# Reading a nanobody interface on elongation factor 1-beta

The target is elongation factor 1-beta from Methanothrix, possibly a single domain of it: MGDAAVRMKVMPESTDVDLEKLAEDIRKAVPSFARMHAIEQKPIAFGLKALIVVTIMDDKGGRSPDEIEEAVRKLPGVESVEVEEVGLI

The starting binder is a nanobody (VHH): QVQLVESGGGLVRPGGSLRLSCAASGSDFYLYIMGWYRQAPGKQRELVARINILDRTNYADSVKGRFTISRDNAKNAVYLQMNSLKPEDTAVYYCNAIYVFRRGENYWGQGTQVTVSS

The site lies mostly on the target's strands, where nonpolar A5, V54 and I56 sit among D3, R7, R35, H37, E40 and the stretch from E85 to L88. Target I89 adjoins them in a loop. Numbering is sequential along each chain, not by an antibody scheme.

All structures and binding effects here are predicted, and none has been measured. Each variant changes the binder and is compared with the incumbent, the best design so far.

## Variant 1

Binder L31, in CDR1, packs against target V54. What does L to F at position 31 do?

Result: The calculation disfavors it, and no reliable binding pose emerges. The ring may be too bulky for the space beside V54.

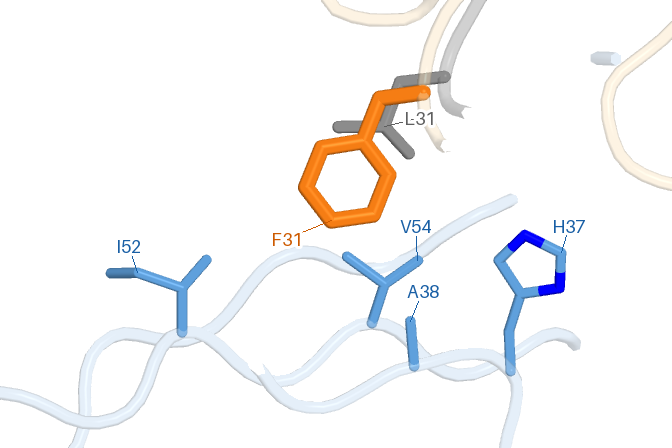
L to F at position 31 near target H37, A38, I52 and V54, with the old side chain gray, the new one orange and target residues blue. Dashes in these pictures mark polar contacts in a single prediction; the text follows the consensus of the predictions, so the two can differ.

## Variant 2

Binder N52, in CDR2, only grazes target I89. How does N to K at position 52 fare?

Result: The predicted effect is negative, and the binder's placement becomes uncertain. A long, charged side chain may sit poorly beside nonpolar I89.

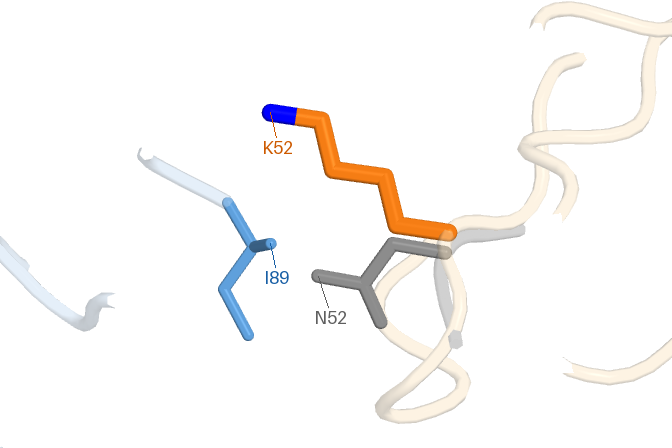
N to K at position 52, beside target I89.

## Variant 3

Binder F101, in CDR3, rests on target A5, R7, E85, V86 and G87. What follows from F to H at position 101?

Result: The change is predicted to be deleterious, leaving no dependable pose. The smaller, more polar ring probably covers this patch less well.

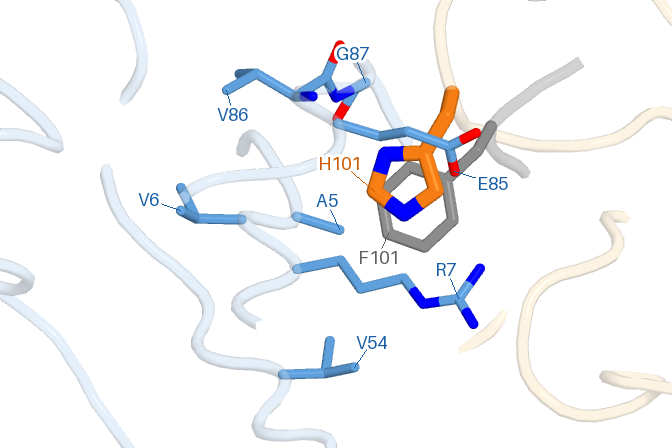
F to H at position 101, with target A5, R7 and E85 to G87.

## Variant 4

Binder R56, in CDR2, forms a salt bridge with target D3 but lies near the like charge of target R35. What about R to Y at position 56?

Result: The change is predicted to be roughly neutral, and the starting design remains the incumbent. Y56 makes no lasting target contact, so losing the attraction and losing the repulsion may cancel.

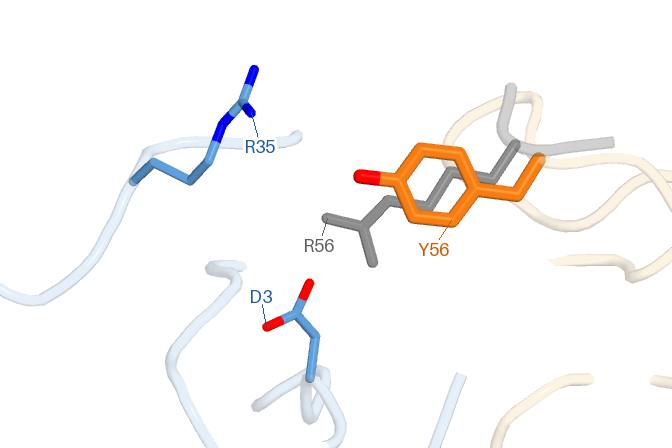
R to Y at position 56, with target D3 and R35.

## Variant 5

Binder L31 touches target V54, I53 in CDR2 touches target H37 and I89, and F101 covers the patch around target A5. How do L to R at position 31, I to S at position 53 and F to I at position 101 fare together?

Result: This variant is disfavored by the calculation and has no trustworthy pose. Lost nonpolar packing is a plausible cause, though no single change can be blamed.

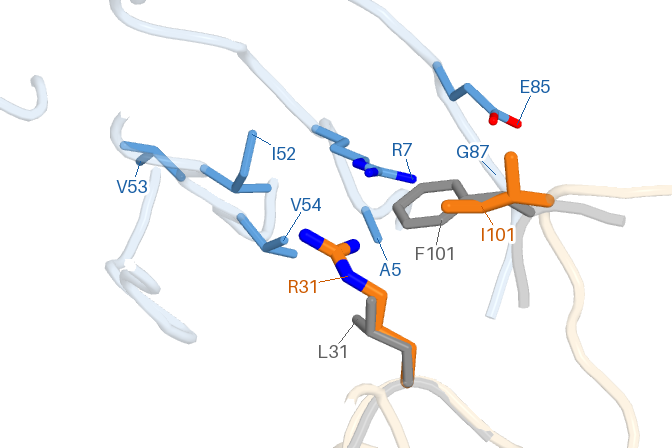
F to I at position 101 and L to R at position 31, laid onto the earlier design's pose near target A5, R7 and V54.

## Variant 6

Binder Y30, in CDR1, lies against target H37, A38 and E40. What does Y to N at position 30 do?

Result: The predicted effect is positive, and this variant becomes the incumbent. N30 makes a backbone hydrogen bond with target H37. In CDR3, F101 now reaches target V54, and R102 gains a backbone hydrogen bond with target E85 while approaching the like charge of target R7. Binder R103 loses its hydrogen bond to the target's L88 backbone. Removing the large ring may let the loops settle differently.

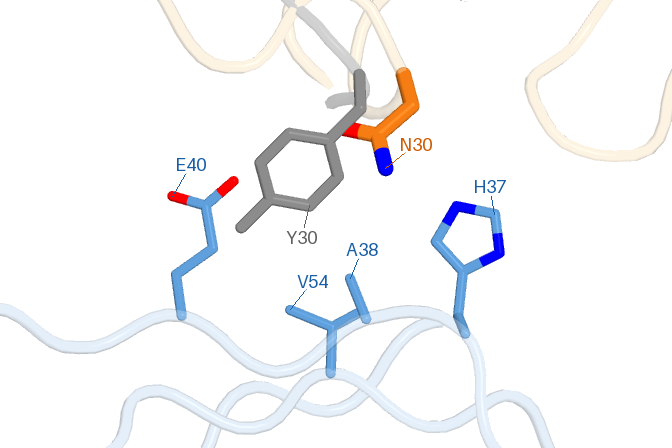
Y to N at position 30, with target H37, A38, E40 and V54.

## Variant 7

Binder N30 has its backbone hydrogen bond with target H37, while D55 in CDR2 and N106 in CDR3 make no steady contact. What follows from N to Y at position 30, D to G at position 55 and N to D at position 106?

Result: The combination is predicted to be deleterious. Y30 regains its old packing and adds a hydrogen bond to target E40, the CDR3 contacts revert, and G55 and D106 stay out of contact. The returning ring is the likely cause, given variant 6, although the other changes could contribute.

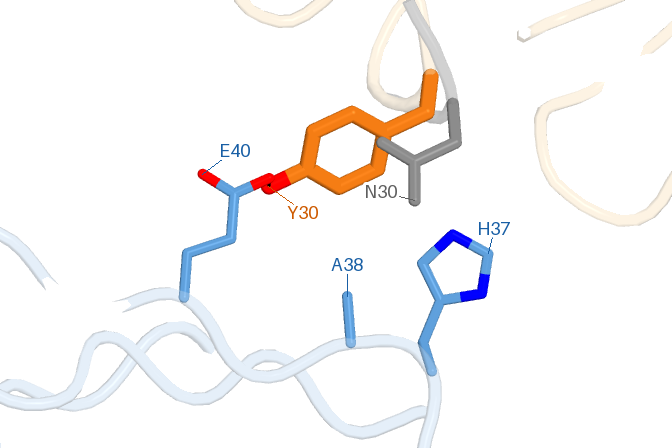
N to Y at position 30, with target H37, A38 and E40.

## Variant 8

Binder L31 still packs against target V54. How does L to P at position 31 fare?

Result: The calculation strongly disfavors it and finds no convincing pose. Proline has less reach and may also distort CDR1.

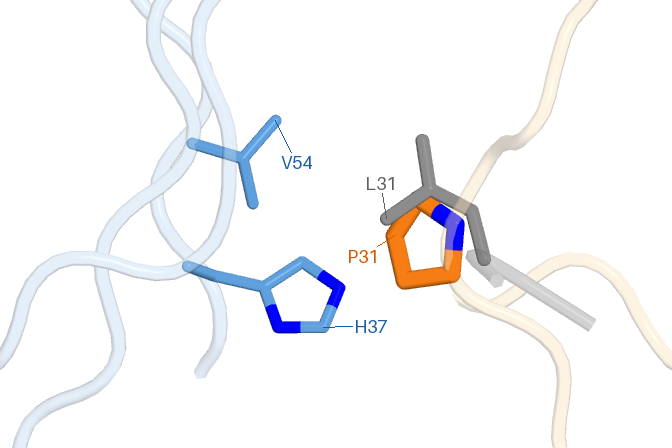
L to P at position 31, with target H37 and V54.

## Variant 9

Binder I53 sits against target H37 and I89. What about I to D at position 53?

Result: The predicted effect is strongly negative, with no clear placement on the target. Burying a carboxylate against I89 is probably costly.

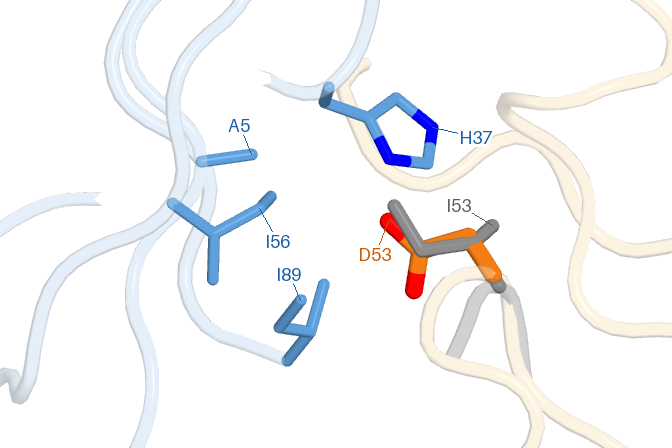
I to D at position 53, with target A5, H37, I56 and I89.

## Variant 10

Binder I53 touches target H37 and I89, L54 in CDR2 touches target D3, I56 and I89, and Y99 in CDR3 hydrogen-bonds to target R7. What comes of I to Y at position 53, L to Q at position 54 and Y to E at position 99?

Result: Together they are predicted to be highly deleterious, and the pose is unresolved. E99 could in principle pair with R7, but bulk and polarity in CDR2 may outweigh that. The effects cannot be separated.

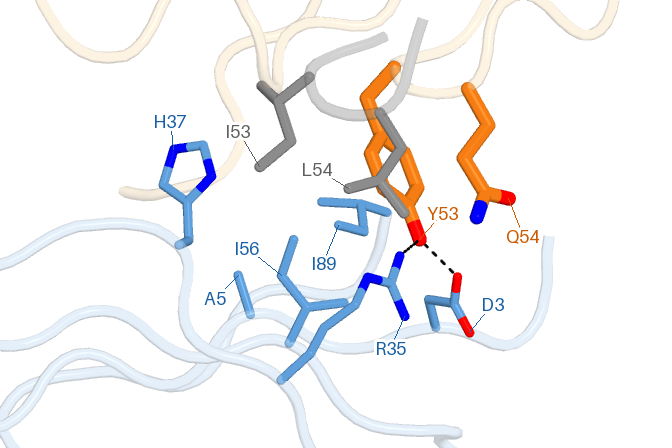
I to Y at position 53 and L to Q at position 54, near target H37, I56 and I89.

## Variant 11

Binder L54 packs against target D3, I56 and I89. What does L to F at position 54 do?

Result: It is strongly disfavored by the calculation, with no reliable pose. Both residues are nonpolar, so size or shape is the likely problem.

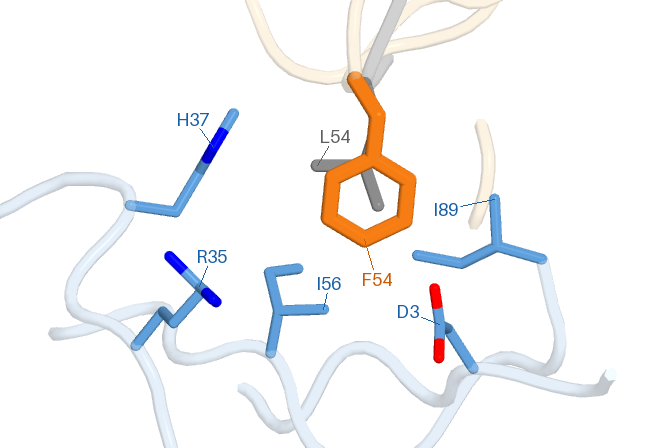
L to F at position 54, with target D3, I56 and I89.

## Variant 12

Binder L31 touches target V54, and V100 in CDR3 touches target I89. Binder R102 has a backbone hydrogen bond with target E85 and lies near target R7. How do L to K at position 31, V to T at position 100 and R to T at position 102 fare?

Result: The predicted effect is large and negative, and the binder has no well-defined placement. Making positions 31 and 100 polar may cost more than any relief of repulsion with R7, though no change is isolated.

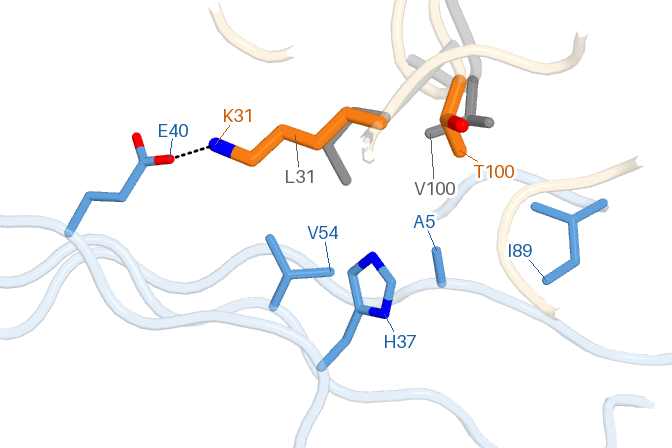
V to T at position 100 and L to K at position 31, near target A5, V54 and I89.

## Variant 13

Binder L54 touches target D3, I56 and I89, Y99 hydrogen-bonds to target R7, and F101 spans target A5, R7, V54 and E85 to G87. What follows from L to M at position 54, Y to K at position 99 and F to D at position 101?

Result: The calculation heavily disfavors the set, and no credible pose appears. K99 could repel R7, and D101 trades a ring for charge near E85, but their shares are unknown.

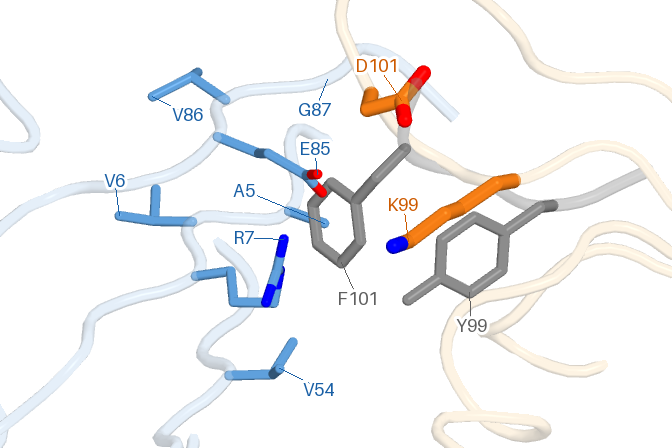
F to D at position 101 and Y to K at position 99, near target A5, R7 and E85.

## Variant 14

Binder N52 lightly brushes target I89. How does N to K at position 52 fare now that the incumbent carries N30?

Result: It is predicted to be strongly deleterious, again without a dependable pose. As in variant 2, lysine's length or charge seems unsuited to this spot.

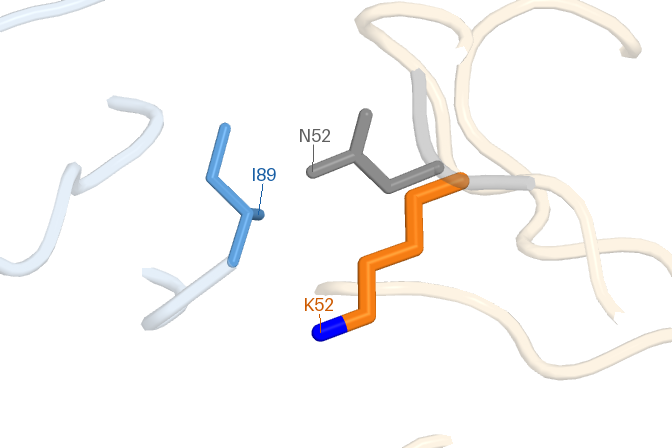
N to K at position 52, beside target I89.

## Variant 15

Binder L54 lies against target D3, I56 and I89. What about L to I at position 54?

Result: The change is predicted to be beneficial and joins N30 in the incumbent. I54 keeps target I56 and I89 and touches R35 instead of D3. Binder I53 now reaches target I56, R103 recovers its hydrogen bond to the target's L88 backbone, and R102 loses its bond with target E85. Branching nearer the backbone may give a closer fit without the bulk of phenylalanine.

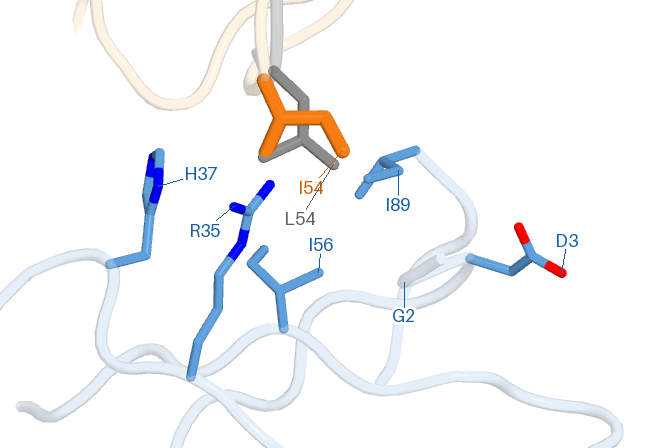
L to I at position 54, with target D3, R35, I56 and I89.

## Variant 16

Binder I53 touches target H37, I56 and I89. In CDR3, R103 hydrogen-bonds to the target's L88 backbone, while E105 makes no steady contact. What comes of I to L at position 53, R to K at position 103 and E to D at position 105?

Result: The calculation favors the set, and all three changes enter the incumbent. L53 keeps target H37 and I89 but leaves I56, K103 preserves the hydrogen bond, and D105 stays out of contact. Binder N52 now packs on target I89, V100 takes over target G87 from F101, and R102 is no longer close to target R7. Subtle repacking and less repulsion may explain the gain, but no single change earns the credit.

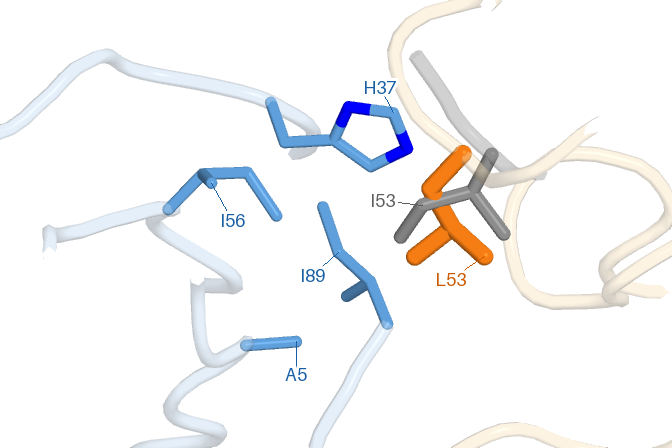
I to L at position 53, with target A5, H37, I56 and I89.

## What the target wants

Variant 16 is the best design overall, with a confidently modelled interface and far better predicted binding than the start: QVQLVESGGGLVRPGGSLRLSCAASGSDFNLYIMGWYRQAPGKQRELVARINLIDRTNYADSVKGRFTISRDNAKNAVYLQMNSLKPEDTAVYYCNAIYVFRKGDNYWGQGTQVTVSS

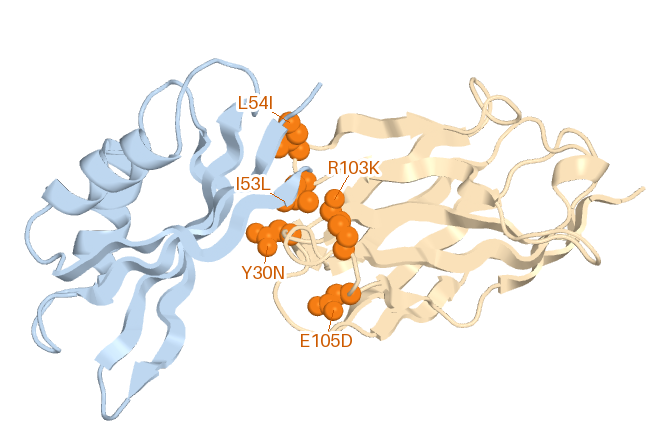
The whole final complex, with the target pale blue, the binder pale orange and side chains that differ from the start as orange spheres.

The predictions favor a closely fitted nonpolar core. Binder F101 lays an aromatic ring across target A5 to R7, V54, E85 and V86, while L31 also meets V54. Binder I33, N52, L53, I54 and V100 gather around target I89, with L53 also touching H37 and I54 touching I56. Medium aliphatic side chains suit positions 31, 53 and 54.

At the polar rim, the predictions prefer asparagine to tyrosine at position 30, by target H37. Binder Y99 hydrogen-bonds to target R7 and K103 to the target's L88 backbone, though neither position is tested alone. The salt bridge from binder R56 to target D3 appears dispensable.

The predictions argue against phenylalanine at positions 31 and 54, proline at 31, lysine at 52, aspartate at 53 and histidine at 101. In the core, they favor small adjustments of shape over added bulk or charge.